The starting design is an antibody Fv directed at a HicA family toxin from a type II toxin-antitoxin system of Phreatobacter sp. No binding measurements enter this account, and every structure and outcome is a prediction.

Target: MGRAAKLMAAARSGSSLSFRDFEALLAACGFRLRATSGSHRLWKHEGSGVKLSVQSDGKDAKRYQIRQFLAIVDTHDLTLDER

Starting design: VH: QVQLPESGPRLVKPSETLSLTCSVSGESISRDGNDWTWIRQHPGKGLEWIGNIYYNGRTFYSPSLKTRLTISIDTSKNQFYLRLNSATAADTAVYYCARELDLDDGKYNEDSGLGVWGQGTTVTVSS VL: DIVMTQSPLSLPVTPGEPASISCRSSQSRSQLLLQIIVDWYLQKPGQSPQLLIYLTSNRASGVPDRFSGSGSGTYFTLKISRVEAEDVGVYYCMQDMQVPYTFGQGTKVEIK

Modelled complex:
Amino acid sequence: MGRAAKLMAAARSGSSLSFRDFEALLAACGFRLRATSGSHRLWKHEGSGVKLSVQSDGKDAKRYQIRQFLAIVDTHDLTLDER
Amino acid sequence: QVQLPESGPRLVKPSETLSLTCSVSGESISRDGNDWTWIRQHPGKGLEWIGNIYYNGRTFYSPSLKTRLTISIDTSKNQFYLRLNSATAADTAVYYCARELDLDDGKYNEDSGLGVWGQGTTVTVSS
Amino acid sequence: DIVMTQSPLSLPVTPGEPASISCRSSQSRSQLLLQIIVDWYLQKPGQSPQLLIYLTSNRASGVPDRFSGSGSGTYFTLKISRVEAEDVGVYYCMQDMQVPYTFGQGTKVEIK
């Protein structure tokens, strides 16, 4: 159905996400890319003020960063934003 | 280029409202991604984050101050404001406004952190 | 709230010598084991604070290369490879990863 909803389900199931898909999921949850430095990419959720630093592991997102994202989603009751 | 002069009364009586203005010059306060911040520093002490307001009007406040605190923005005047109700002597401090650099300029590796600061204004709360 | 604790709070130095300041973040239930990144600020005597290091290790524009930042997790370090007289002032670490944003207590660097 919705691409963002499929990515969220994959993240929650413990499946690997490509780094590109993980950043698409961040964007769909209302995060915006704030800063980059080397391989580090800092995302900010403007609705909650929370930031998350992400860094790729080859083509894949790092598992612990996906878990940090899910914890933020649950703690702040974040929802998918179609925009 | 970007400057953030603070202004407002330097003496405030206890129980009155502390009101400050940060006047932004050199760019539009409503530019996408801009994040506008108030910081204070008590005499002889360190820096304390008070709160911020985003270009779109969203605010975040220090929990210790949020019941008395309002931060607002006026895009037509290119200004943002601090109002702190029920002032006490504990609110005596130097007040700074600051801006995080934004990503819309595209080329700055400095788009995190408070890259631009005002000169600070001392507010004394005293009878 | 994430508490930032700096050490030392006072750092007398001799010009030409190295200096090192540490900053440790507390963890809270709202962090959920979140990794922290820090920014560093210098407030020279009589001046507004100025950004020195952002994203833990990046020098802000115009900052000399004798300044370096490092760290990960909850422990961060600012180093000055050779202190100069103009480096005196109070150094602050800051986290702005999670509201409320918090500063360390400050480290006063002064010539002994």

Binder residues are labelled HC (heavy chain) or LC (light chain), and unlabelled residues belong to the target. Numbering is sequential along each chain and follows no antibody scheme.

The Fv sits across the target's strands and adjoining loops. HC Asp32, HC Asp35, HC Glu100 and LC Asp96 form salt bridges with a basic patch made of Arg32, Lys44 and Lys51. CDR-H2 covers the loop from Glu46 toward Gly49, while light-chain side chains gather around Leu42. This design is the current lead as we begin.

The variant with HC D102E and LC L55S is predicted to bind more weakly than the current lead. HC Asp102 only grazes Arg34, whereas LC Leu55 rests on Leu42, so serine may sacrifice useful nonpolar contact. The variant has no reliable pose in which to check this.

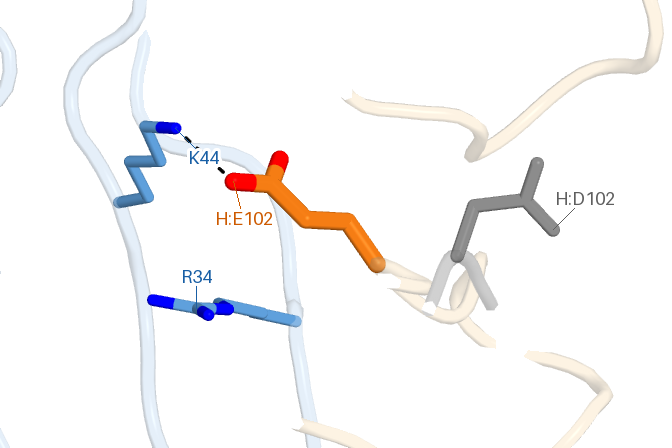
HC D102E beside Arg34 and Lys44, with the old side chain gray, the new one orange and target residues blue. Throughout, dashed lines are the polar contacts of just the one model drawn; only those that persist from model to model count as bonds in the text.

The pair LC I37V and LC M97D is expected to weaken the complex. Both original side chains lean on Leu42, and LC Met97 also lies along Lys51 and Leu52. The new placement is uncertain, but shortening one and charging the other probably suits this greasy spot poorly.

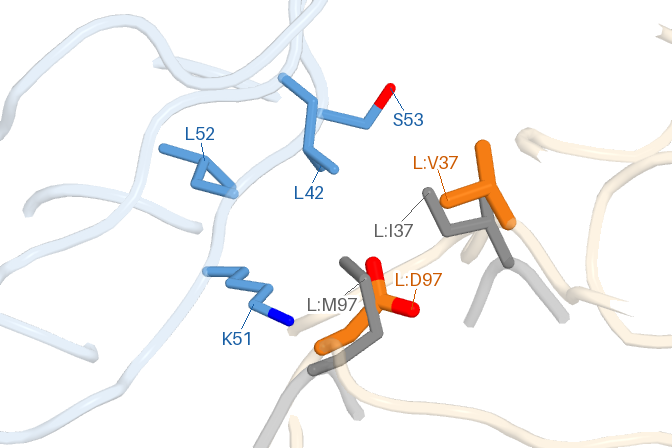
LC M97D and LC I37V with Leu42, Lys51, Leu52 and Ser53.

With LC L34S, LC L55N and LC D96Q, predicted binding deteriorates. LC Leu34 hardly reaches Gln68, but the other replacements put the Leu42 packing and a Lys51 salt bridge at risk. Without a trustworthy pose, the causes cannot be separated.

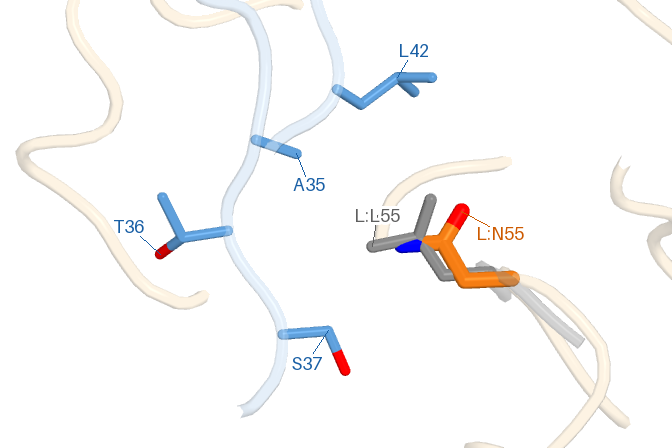
LC L55N with Ala35, Thr36, Ser37 and Leu42.

The computed affinity with HC L103N and HC G115D trails that of the current lead. HC Leu103 lies against Leu33, Arg34 and Ala35, while HC Gly115 has no lasting contact. Lost packing or a disturbed CDR-H3 could be responsible, though the binding mode is unresolved.

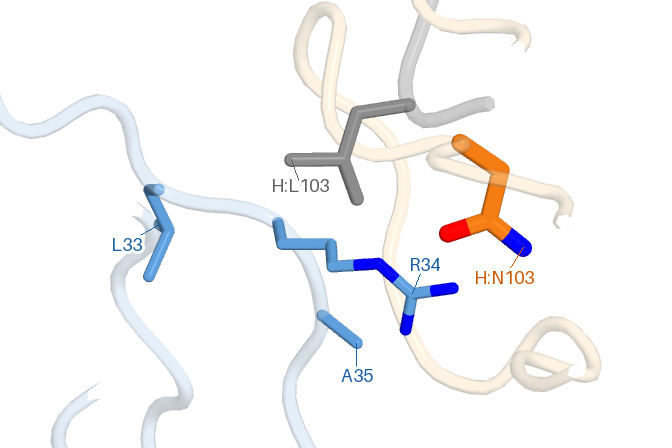
HC L103N with Leu33, Arg34 and Ala35.

Combining HC L101F with LC L55D is predicted to give weaker binding. HC Leu101 makes a backbone hydrogen bond to Arg34, and the aspartate puts a charge where leucine met Leu42. No dependable pose emerges. Each polar replacement of LC Leu55 so far accompanies a loss, though never on its own.

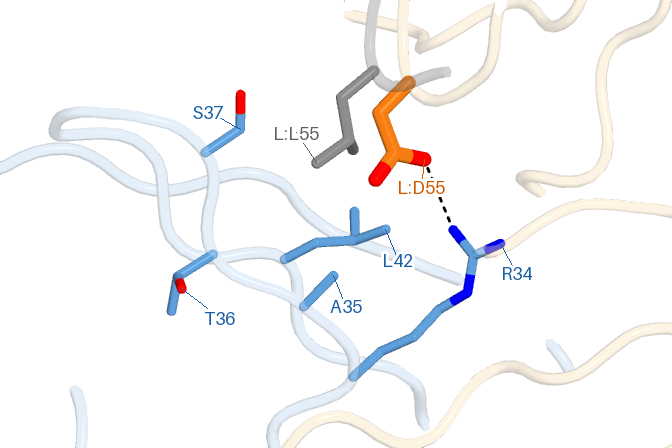
LC L55D with Arg34, Ala35, Thr36, Ser37 and Leu42.

Together, HC G33Y, HC R58A and LC M97T are expected to weaken the complex. They alter a glycine whose backbone bonds to Arg34, an arginine that bonds to Gly47, and the methionine over Leu42. Any could matter, and the model cannot place this variant with confidence.

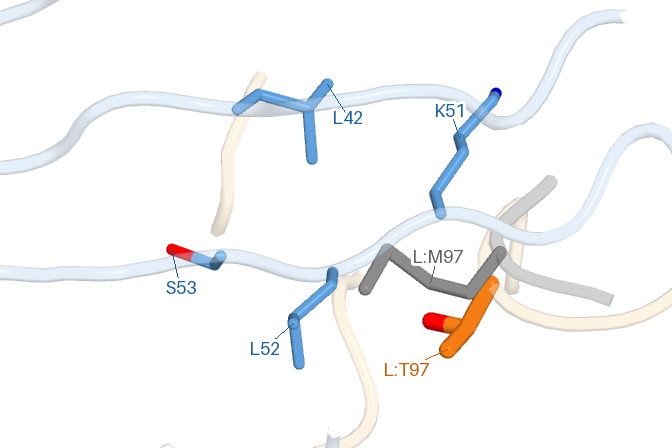
LC M97T with Leu42, Lys51, Leu52 and Ser53.

With HC F60L alone, predicted binding improves greatly, and this variant becomes the current lead. Phenylalanine covers Gly47, Ser48 and Gly49, while leucine keeps only Ser48 and Gly49. HC Tyr54 gains a hydrogen bond to the Glu46 backbone and LC Tyr101 settles on Gly49, although HC Tyr55 lets go of Glu46. A smaller nonpolar side chain may let the neighbours fit this loop better.

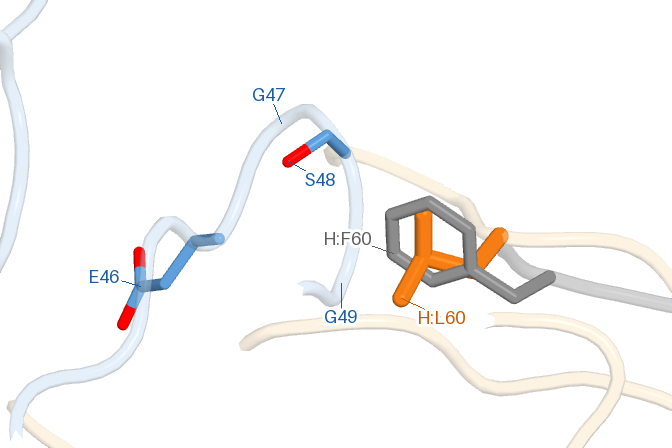
HC F60L with Glu46, Gly47, Ser48 and Gly49.

The modelled affinity with HC D32E, LC N58Q and LC D96N falls far behind the current lead's. LC Gln58 preserves the hydrogen bond to Ser37, but HC Glu32 loses the Arg32 salt bridge. LC Asn96 trades its Lys51 salt bridge for hydrogen bonds, and HC Glu100 also releases Lys51. This combined loss of charge pairing may outweigh a new bridge from HC Asp102 to Lys44.

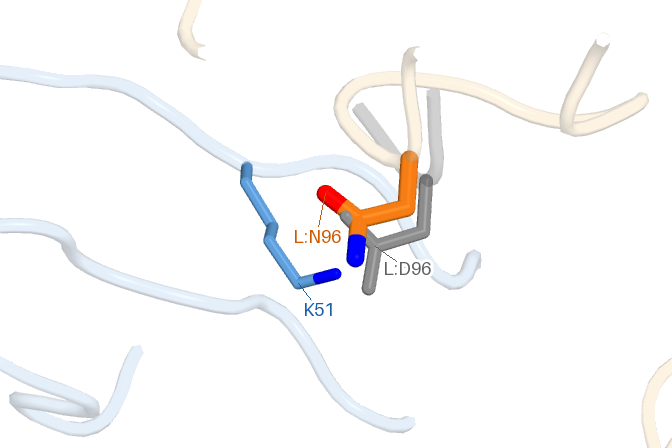
LC D96N beside Lys51.

The variant with HC E110Y, LC Y54W and LC D96N is predicted to bind more strongly, and all three are carried forward. The larger ring of LC Trp54, a framework residue, reaches Ser37, where tyrosine made no stable contact. LC Asn96 holds Lys51 through a backbone hydrogen bond, and LC Val99 meets Gly49. HC Glu110 brushed Thr36, and the tyrosine has no steady partner in this model. No replacement can take sole credit, but the salt bridge from LC Asp96 appears dispensable.

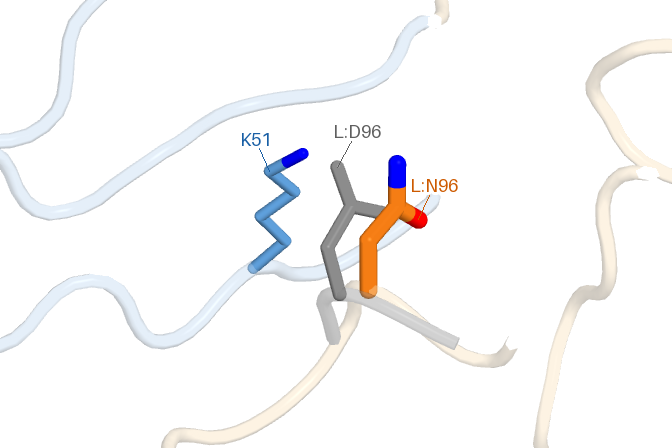
LC D96N next to Lys51.

Adding HC L103G while reverting with LC W54Y and LC N96D is expected to weaken the complex. The Lys51 salt bridge returns, but the Ser37 packing disappears, as do the backbone bond from HC Leu103 to Arg34 and the contact of LC Leu55 with Leu42. New polar contacts with Arg32 and Arg34 apparently do not compensate.

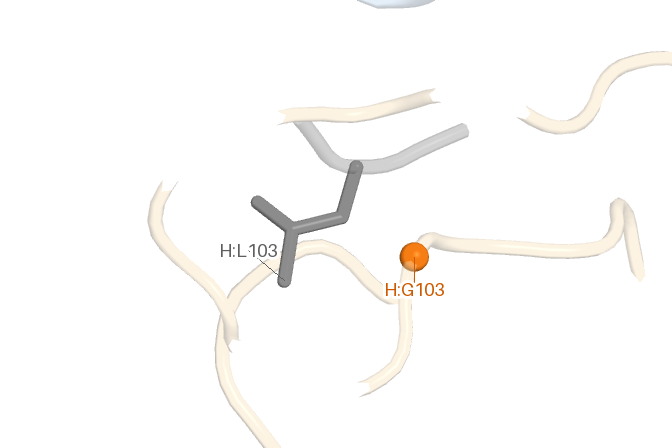
HC L103G, with the old binder laid onto the new pose and no target residue near enough to draw.

With HC R58I, predicted binding deteriorates sharply. Arginine lies against Glu46, whereas isoleucine scarcely reaches Glu46 or Gly47, and HC Leu103 loses its backbone bond to Arg34. A long, positive side chain probably suits this acidic spot better than a short, branched one.

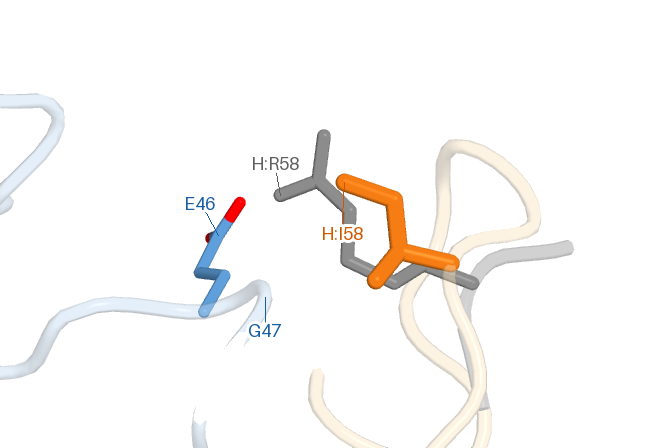
HC R58I with Glu46 and Gly47.

The computed affinity with HC D35S, LC Q31K and LC L32I lags far behind the current lead's. HC Asp35 bridges both Arg34 and Lys44, while serine merely grazes Lys44. LC position 31 stays out of contact, and LC Ile32 gains packing on Ile72 and Thr75. The missing negative charge is the likeliest cause.

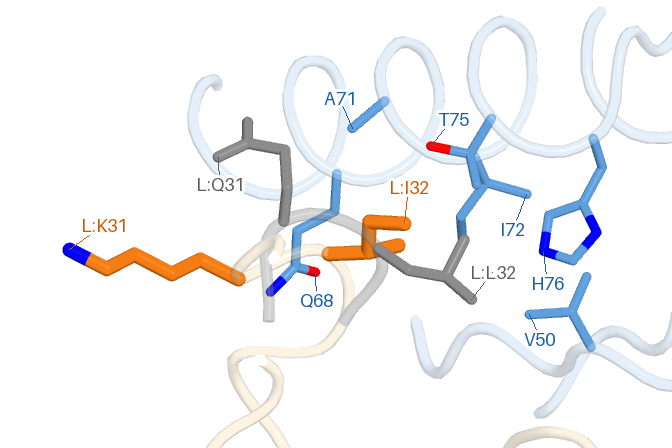
LC L32I and LC Q31K with Val50, Gln68, Ala71, Ile72, Thr75 and His76.

The HC L60S variant is predicted to bind much more weakly. Serine finds a hydrogen bond to the Gly47 backbone but gives up the packing on Ser48 and Gly49, and gains elsewhere do not rescue it. Since leucine also beats phenylalanine, this position seems to need moderate nonpolar bulk.

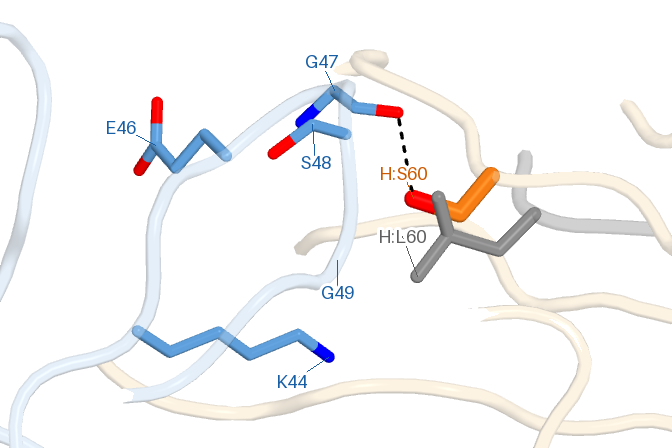
HC L60S with Lys44, Glu46, Gly47, Ser48 and Gly49.

The pair HC N34S and HC L101F is expected to strengthen the complex, giving a new current lead. Neither old residue has a steady contact at this stage. HC Ser34 just reaches Arg34, while HC Phe101 spreads over Arg34, Ala35, Leu42 and Lys51. HC Asp32 now pairs with Arg34 and HC Asn52 bonds to Lys44, although HC Leu103 loses its backbone bond. The ring plausibly helps by covering Leu42 and the hydrocarbon stems of the basic residues. Its earlier showing may reflect its partner, LC L55D, but it is never tested alone.

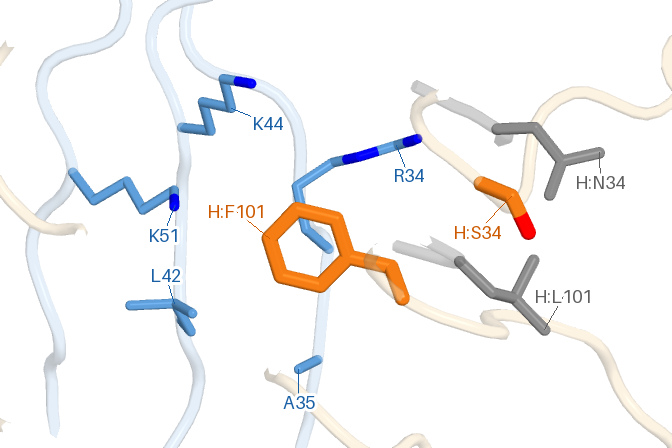
HC L101F and HC N34S with Arg34, Ala35, Leu42, Lys44 and Lys51.

With HC S34Q and HC L60K, predicted binding declines. Glutamine loses the light touch on Arg34, and lysine bonds to the Gly47 backbone and keeps Ser48 but leaves Gly49. The links from HC Asp32 to Arg34 and from HC Asn52 to Lys44 also vanish, so either replacement could be responsible.

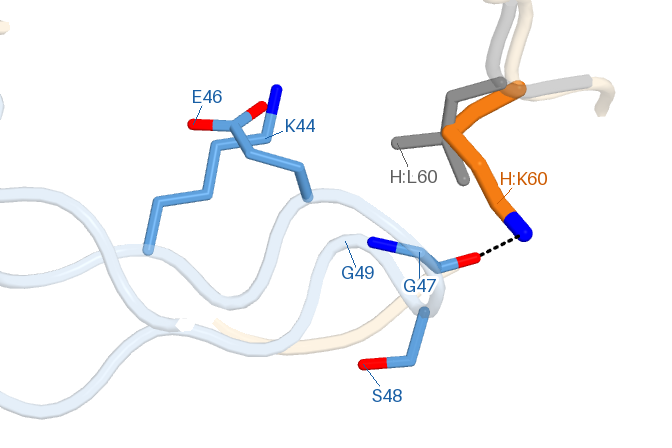
HC L60K with Lys44, Glu46, Gly47, Ser48 and Gly49.

The modelled affinity with HC D35N and HC N109E is far below the current lead's. HC position 109 remains marginal, near Thr36 and Ser37. HC Asn35 has roughly aspartate's shape but loses the bridges to Arg34 and Lys44. The pose shifts, and HC Asp32 and HC Asn52 lose their partners too. Together with the serine result, this suggests the charge itself matters.

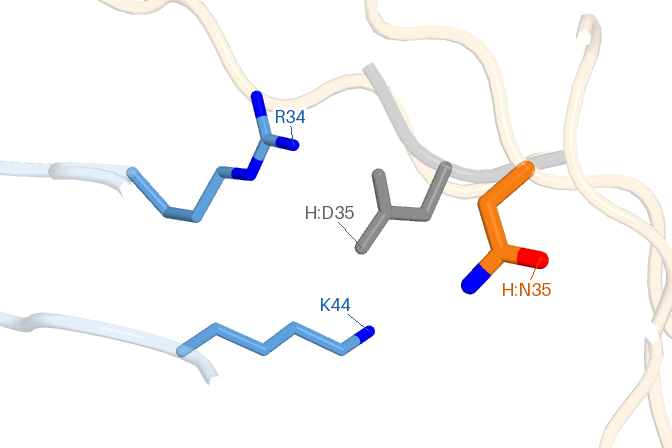
HC D35N with Arg34 and Lys44.

The LC M97Y variant is predicted to bind on par with the current lead, which stays unchanged. Tyrosine keeps the packing and backbone bond at Lys51 while exchanging Leu42 for Val50. Other light-chain residues gain packing as LC Gln35 loses Ser53, so the changes seem to balance.

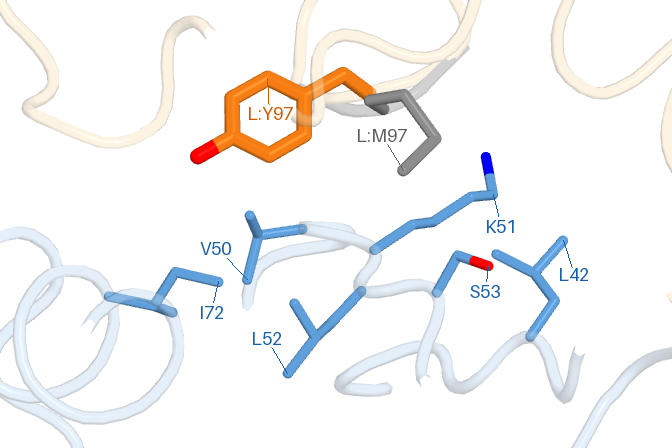
LC M97Y with Leu42, Val50, Lys51, Leu52, Ser53 and Ile72.

The best design overall carries HC N34S, HC F60L, HC L101F, HC E110Y, LC Y54W and LC D96N. It is predicted to bind far better than the start, with a confidently modelled interface.

Final design: VH: QVQLPESGPRLVKPSETLSLTCSVSGESISRDGSDWTWIRQHPGKGLEWIGNIYYNGRTLYSPSLKTRLTISIDTSKNQFYLRLNSATAADTAVYYCAREFDLDDGKYNYDSGLGVWGQGTTVTVSS VL: DIVMTQSPLSLPVTPGEPASISCRSSQSRSQLLLQIIVDWYLQKPGQSPQLLIWLTSNRASGVPDRFSGSGSGTYFTLKISRVEAEDVGVYYCMQNMQVPYTFGQGTKVEIK

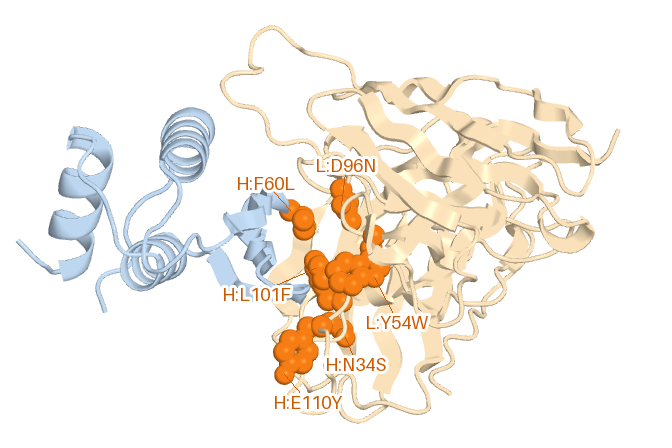
The whole final complex, with the target pale blue, the binder pale orange and side chains that differ from the start as orange spheres.

For this target, the predictions favor acidic side chains facing Arg34, Lys44 and Lys51, especially HC Asp35, supported by HC Asp32 and HC Glu100. LC position 96 can be neutral. At the neighbouring loop they favor HC Arg58, which forms a salt bridge with Glu46 in the final model, and a medium nonpolar residue, HC Leu60, on Ser48 and Gly49. These two preferences rest on the firmest evidence, since both positions are changed alone.

Around Leu42, the predictions favor hydrophobic cover from HC Phe101, LC Leu55 and LC Met97, with tyrosine an even substitute for the methionine. The final model adds aromatic packing from HC Tyr110 on Ala35 and Thr36 and from LC Trp54 on Ser37. The changes to avoid are neutralizing HC Asp35, trading HC Arg58 for a short nonpolar residue, and making HC position 60 polar or returning it to phenylalanine. More tentatively, small or polar residues are also disfavored at LC positions 55 and 97 and HC position 103.